Client: What stands out at this site on the PAS domain-containing protein?

Consultant: An aspartate in a proline-flanked loop, which offers a binder both a negative charge and backbone to hydrogen-bond with. Nearby lies a helix bearing leucines and a lysine.

Client: The target sequence is MENYALLAFRHAPTPIVVLSYRRIKALNDAFANLFGYTHDELLNQSMQKLFPSVEDFEKIGKEALTGLGLQTNRHYCDERFMRHKTGEIFWATTHGRTLTPDDPFKLAIWHFEKKPQVLSESQLTAREAQIAQYVV

The starting minibinder is DEDLKALVKFYLQTKRFISGEDPDNPNLRGWTREEAIELAKMIEVEFGKYNPKDVERYIKEFA

Computed backbone of the complex, before any changes:
């Protein structure tokens, strides 16, 4: 029997990933294409390699856990640099929610929107702050 | 009500990490004790949105 929910997920134009404790348990084609990996290269892997550095991965993880744990019925959202398979760094809006509010990273769903390289003045300030964090 | 239960469970998870009872908690991997103490304080502020008697009851229940 064809699962219509799985078809909707697989073929959705928005990059979507399902995580358990920050490891990839499911992803759609748009997500794989955004980061330049195949499905098999990402399945069951840590999100770490999709961040510009391990330090950024750890810092964002702490911010995400805080946000998901304090506002269990709300969308956690930020803008951050991400890393393509080729090493290219790109700016994205990220949206997360936990499906397990009492254990926030146990099961979480995230979606992404790649942002243009041209940023507003306020976005440049946020980008500059994130760049500074990469040298620490 | 379910929101408060989840918040209390997350709070207790954080406290057990701080005390060393759950040092390998997968949510708090890579956190320092000091960072987790600050997180616990932030959760305590969030409890202010709820009836204090309900907070006390759930802390006792899930402890």
């Amino acid at each position: 029997m064809e699962n219509y929910a799985l078809l909707a997920f697989r073929h959705a134009p928005t990059p979507i990933v399902v995580l358990s404790y920050r490891r990839i348990k499911a992803l759609n084609d748009a997500f794989a294409n955004l980061f330049g990996y195949t499905h098999d290269e990402l399945l069951n892997q840590s999100m770490q390699k999709l961040f510009p550095s391990v330090e950024d991965f750890e810092k964002i993880g702490k911010e995400a856990l805080t946000g998901l744990g304090l506002q269990t019925n709300r969308h956690y959202c930020d803008e951050r640099f991400m890393r393509h398979k080729t090493g290219e760094i790109f700016w994205a809006t990220t949206h997360g929610r936990t499906l397990t509010p009492d254990d926030p990273f146990k099961l979480a769903i995230w979606h992404f929107e790649k942002k243009p390289q041209v940023l507003s003045e306020s976005q440049l300030t946020a980008r500059e702050a994130q760049i500074a964090q990469y040298v620490v | 009500d379910e929101d408060l239960k989840a918040l209390v469970k997350f709070y207790l998870q954080t406290k057990r990490f701080i005390s060393g009872e759950d040092p390998d908690n997968p949510n708090l991997r890579g956190w320092t004790r000091e960072e987790a103490i600050e997180l616990a304080k932030m959760i305590e502020v969030e409890f202010g949105k709820y009836n204090p008697k309900d907070v006390e009851r759930y802390i006792k229940e899930f402890a």

Consultant: Binder helix 1 meets that aspartate, D102, while a binder loop and helix 2 cover the target helix from K62 to L70. All structures and binding effects here come from computer prediction, with no laboratory measurement behind them.

Client: The first trial is A63G, at the binder's last residue, which has no lasting contact with the target.

Consultant: The predicted effect is positive. Glycine makes no lasting contact either, so the interface doesn't explain the gain. A63G enters the baseline.

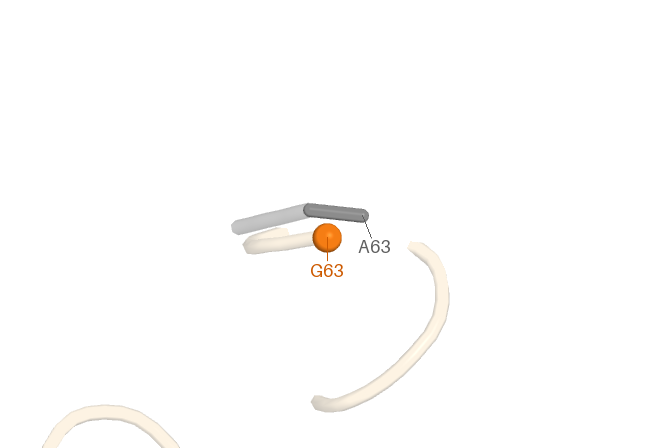
A63G has no target residue near enough to draw; close-ups show old side chains in gray, new ones in orange and target residues in blue. Throughout, dashed lines are the polar contacts of just the one model drawn; a bond that most other predictions lack is treated as absent in the text.

Client: What about Q13L with F47L? Binder Q13 hydrogen-bonds to the target's D102 backbone, while F47 has no regular target partner.

Consultant: The predicted effect is strongly negative, with no reliable binding arrangement. Leucine cannot form that hydrogen bond, but F47L might also disturb the binder's fold.

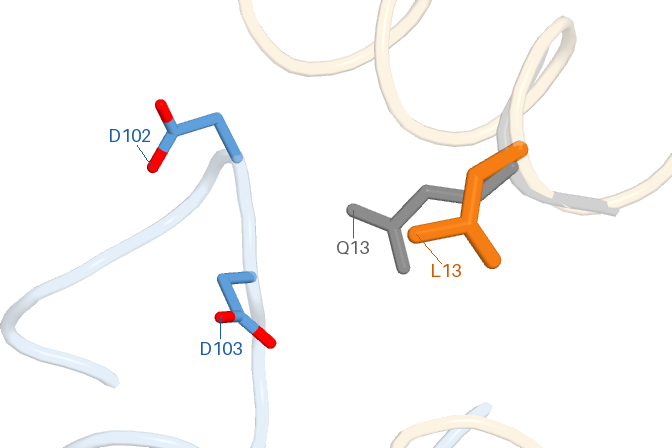
Q13L is overlaid on the earlier pose beside target D102 and D103.

Client: Next is L28F, in the binder loop, where leucine rests against target L65.

Consultant: Its predicted effect is very negative, and the binder's placement becomes uncertain. The ring may be too bulky for this spot.

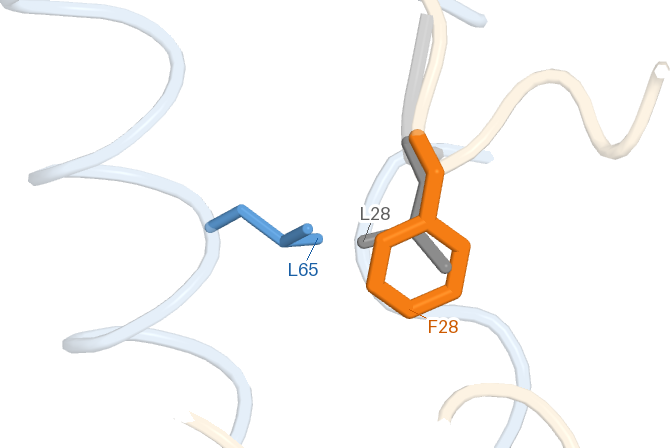
L28F is overlaid on the earlier pose beside target L65.

Client: And Q13R with A40L? Q13 has its bond to the D102 backbone; A40, in helix 2, makes no consistent target contact.

Consultant: Together their predicted effect is positive. R13 keeps the backbone bond and adds a salt bridge to D102, which binder F10 now touches too. L40 stays off the target. Charge pairing is a plausible cause, though neither edit is tried alone. Both join the baseline.

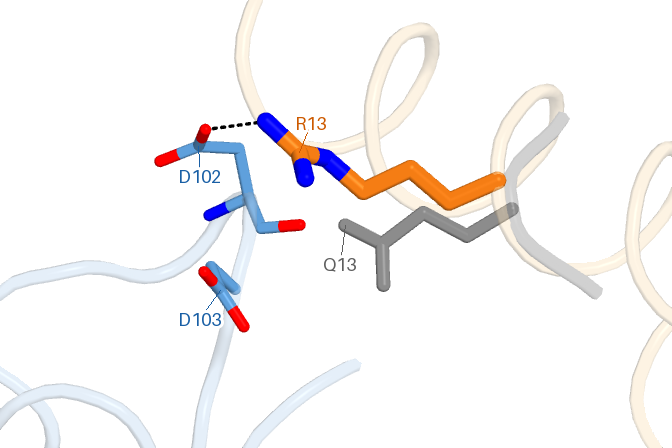
Q13R is shown with target D102 and D103.

Client: How does F10V fare? This helix 1 phenylalanine touches target L65, G69, D102 and P104.

Consultant: The predicted effect is sharply negative, leaving no dependable pose. Valine is probably too short to span the target's helix and loop, where glycine's lack of a side chain leaves room for a ring.

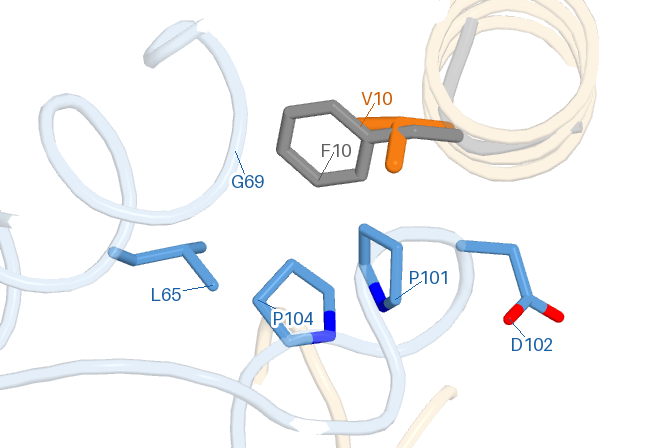
F10V is overlaid on the earlier pose among target L65, G69, P101, D102 and P104.

Client: And F10P, replacing the same ring?

Consultant: Again the predicted effect is strongly negative, without a trustworthy pose. Proline removes the ring's broad surface and may also kink helix 1.

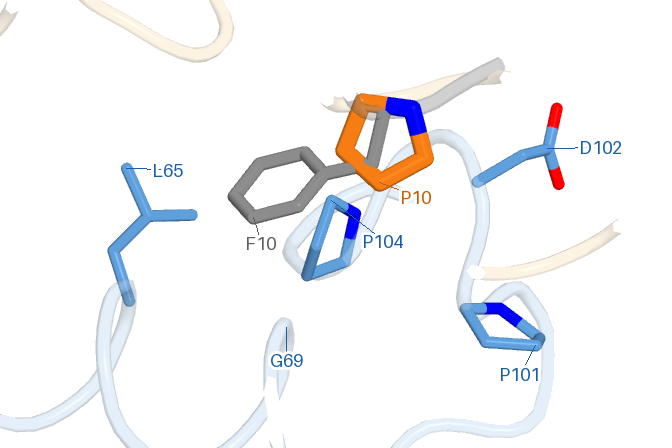
F10P is overlaid on the earlier pose among target L65, G69, P101, D102 and P104.

Client: Take E46M in helix 2, where glutamate only grazes target L70 and T72.

Consultant: The predicted effect is heavily negative, and no convincing complex emerges. Such faint contacts don't explain so large a loss.

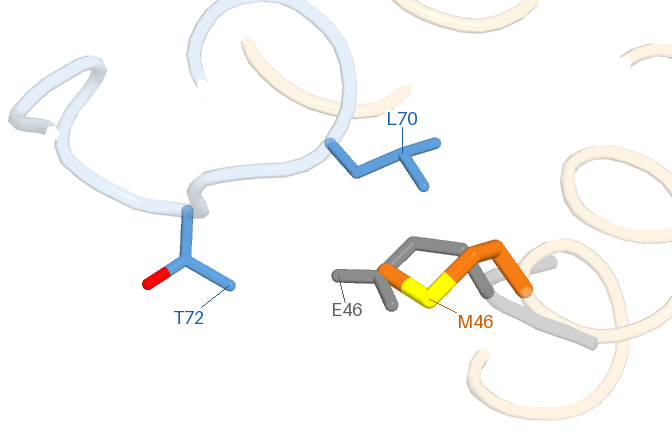
E46M is shown near target L70 and T72.

Client: What does W31F do? The binder loop's tryptophan lies against target K62 and L65.

Consultant: It has a large negative predicted effect, although phenylalanine touches the same residues. The bigger tryptophan may cover them better or help brace its own loop.

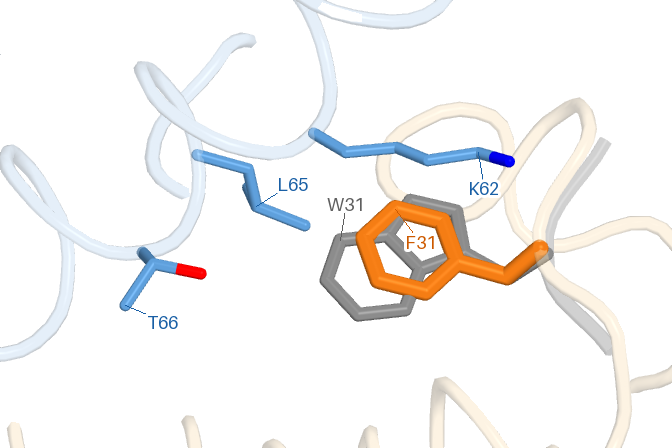
W31F is shown with target K62, L65 and T66.

Client: Consider R13Y with L39N. R13 holds D102 by salt bridge and backbone bond, and L39 in helix 2 leans on target T66.

Consultant: For this pair the predicted effect is very negative, and the docking is unreliable. Tyrosine lacks the charge and asparagine offers less nonpolar surface; either could be responsible.

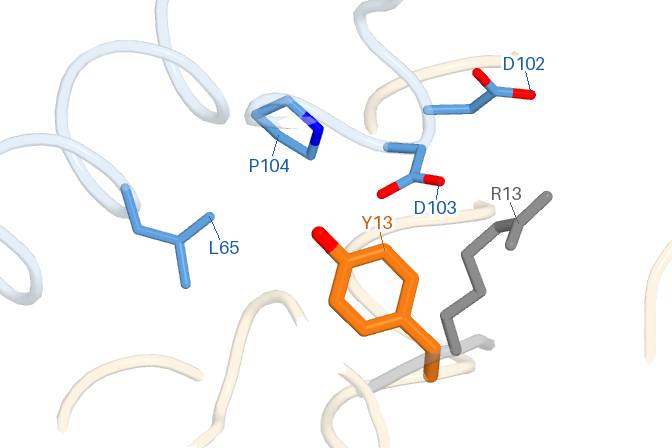
R13Y is shown with target L65, D102, D103 and P104.

Client: How about N27Y? This binder loop asparagine touches target L65 and hydrogen-bonds to D103 and the F105 backbone.

Consultant: The predicted effect is strongly negative. Tyrosine lies against D103 and P104 without those hydrogen bonds, and binder A6 and R13 lose their hold on D102. A small amide seems to fit where a ring disturbs the neighbouring contacts.

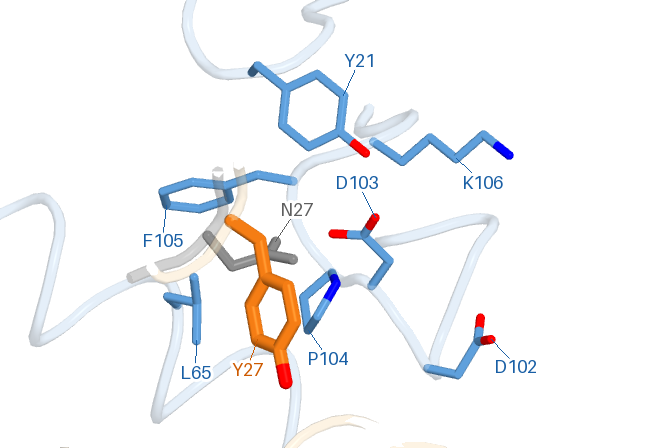
N27Y is shown with target Y21, L65, D102 to F105, and K106.

Client: Suppose N27Y comes with E35D. Binder E35 lies along target K62 and forms a salt bridge with it.

Consultant: The predicted effect is again very negative. D35 keeps the bridge but loses the packing, and Y27 touches only D103. Binder D3 gains a backbone hydrogen bond with target R74, while A6 loses D102 and R13 loses its backbone bond. N27Y alone does comparable harm, so E35D's share is unclear.

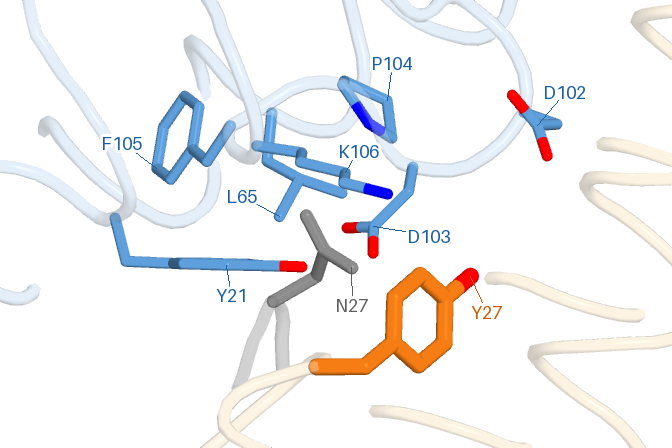
N27Y, from the variant with E35D, is shown with target Y21, L65, D102 to F105, and K106.

Client: Then L7N with N27L? Binder L7 brushes target G69 and L70, and N27 has its bonds to D103 and F105.

Consultant: A large negative effect is predicted. N7 only skims G69. L27 touches L65, D103, P104 and F105, but without hydrogen bonds. Binder E46 settles against L70, while the R13 salt bridge and the F10–D102 and L28–L65 contacts vanish. Nonpolar contact probably cannot replace the amide's bonds, though L7N may contribute.

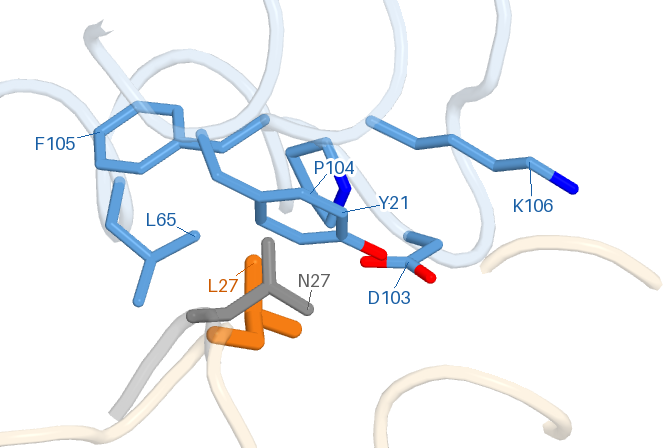
N27L is shown with target Y21, L65, D103 to F105, and K106.

Client: What of P26F with K49Y? Binder P26 sits against target Y21, and K49 hardly reaches T72.

Consultant: Their predicted effect is severely negative, with no credible placement. Proline's rigidity may shape the loop carrying N27, but the two edits can't be separated.

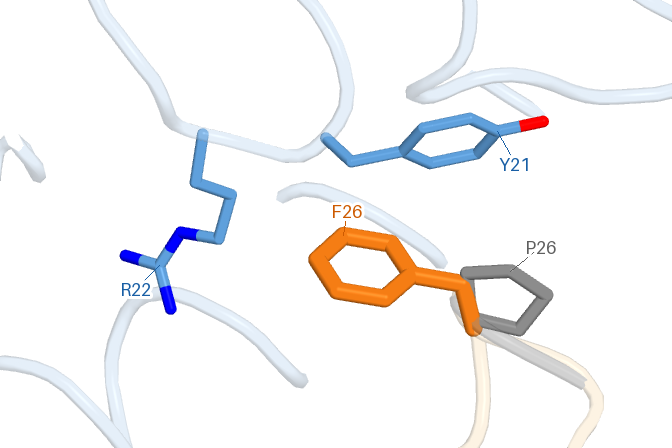
P26F is overlaid on the earlier pose near target Y21 and R22.

Client: Now A6V with F10H. Binder A6 touches target P101 and D102, and F10 spans L65, G69, D102 and P104.

Consultant: Here the predicted effect is negative. V6 keeps only P101, and H10 keeps G69 and P104. The salt bridge to D102 passes from R13 to binder K9, while R13 meets P104 and binder D3 meets T72. Histidine may partly stand in for phenylalanine, though it is smaller and more polar; A6V's role is unresolved.

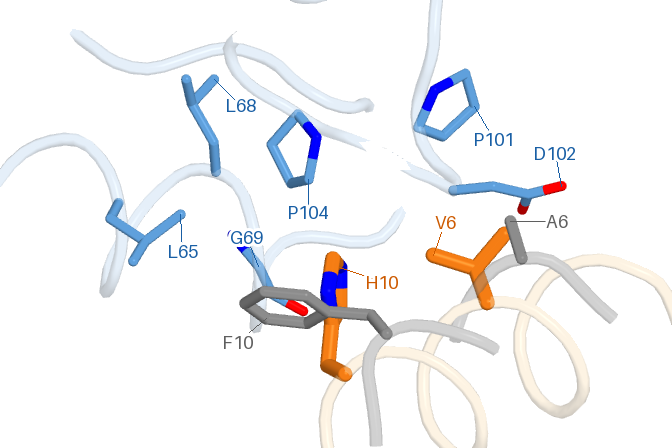
F10H and A6V are shown with target L65, L68, G69, P101, D102 and P104.

Client: And K9R with K49L? Binder K9 lies against D102, and K49 is just within reach of T72.

Consultant: The predicted effect is strongly negative, and the pose is left in doubt. K9R preserves the charge and K49 is peripheral, so the contacts offer no clear explanation.

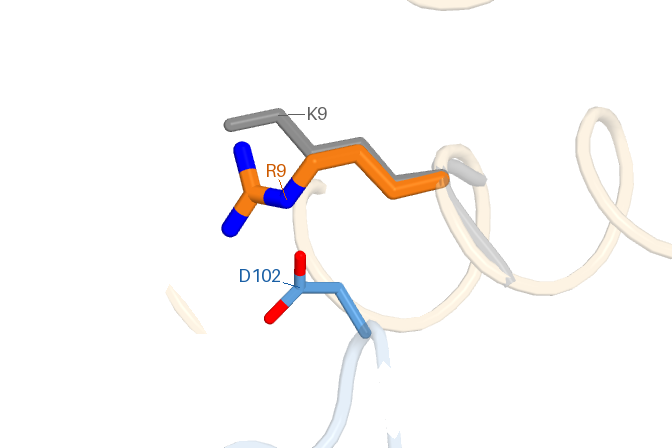
K9R is overlaid on the earlier pose beside target D102.

Client: What happens with L28V, at the leucine resting on target L65?

Consultant: That edit's predicted effect is negative. Valine scarcely reaches L65. Given the phenylalanine result, this position appears to favor leucine's size and shape.

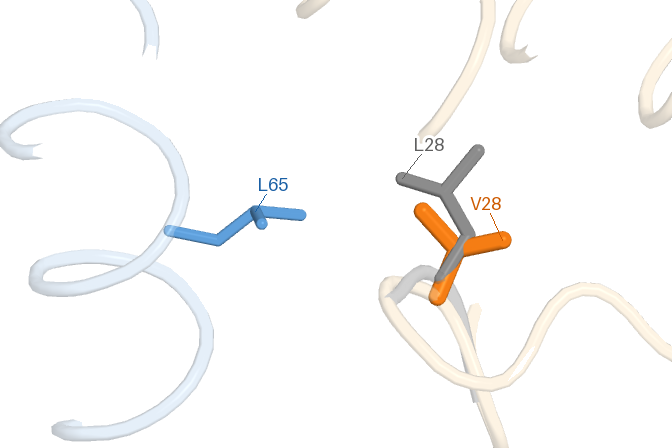
L28V is shown beside target L65.

Client: And L39Q, where the binder's leucine leans on target T66?

Consultant: The effect is predicted to be negative. Glutamine hydrogen-bonds to T66, and A6 loses contact with D102. The new bond apparently doesn't repay the lost nonpolar packing, which would also fit the L39N variant.

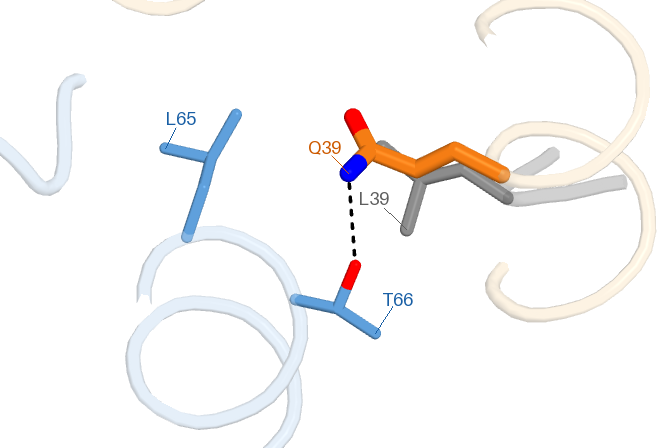
L39Q is shown with target L65 and T66.

Client: Which design comes out best overall?

Consultant: The baseline carrying Q13R, A40L and A63G. It is predicted to be far better than the start, with a confidently modelled interface. Its sequence is DEDLKALVKFYLRTKRFISGEDPDNPNLRGWTREEAIELLKMIEVEFGKYNPKDVERYIKEFG

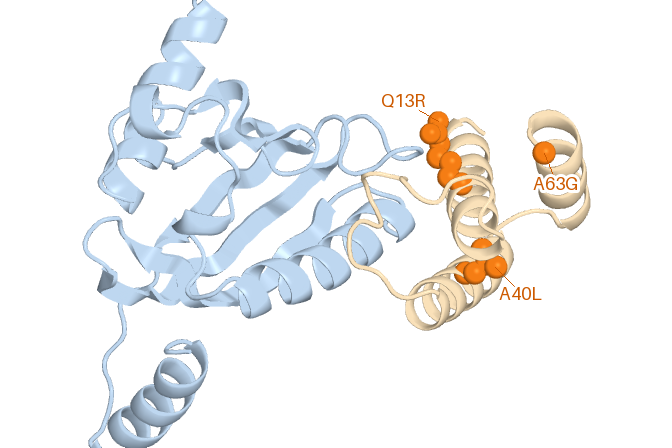
The final complex shows the target in pale blue, the binder in pale orange and the changed side chains as orange spheres.

Client: So what does this target want from a binder?

Consultant: The predictions favor phenylalanine at binder position 10, spanning the target's helix and loop, and asparagine at 27, hydrogen-bonding to D103 and the F105 backbone. Arginine at 13 suits D102, though its gain comes paired with A40L. Around target K62, L65 and T66, they favor tryptophan at 31 and leucines at 28 and 39. Binder E35 pairs with K62, and M42 and I43 cover L70, though none is tested alone.

They disfavor shrinking the aromatics at 10 and 31, resizing L28, replacing N27 with a ring or nonpolar chain, and making position 39 polar. Even the peripheral E46 is best left without a methionine swap.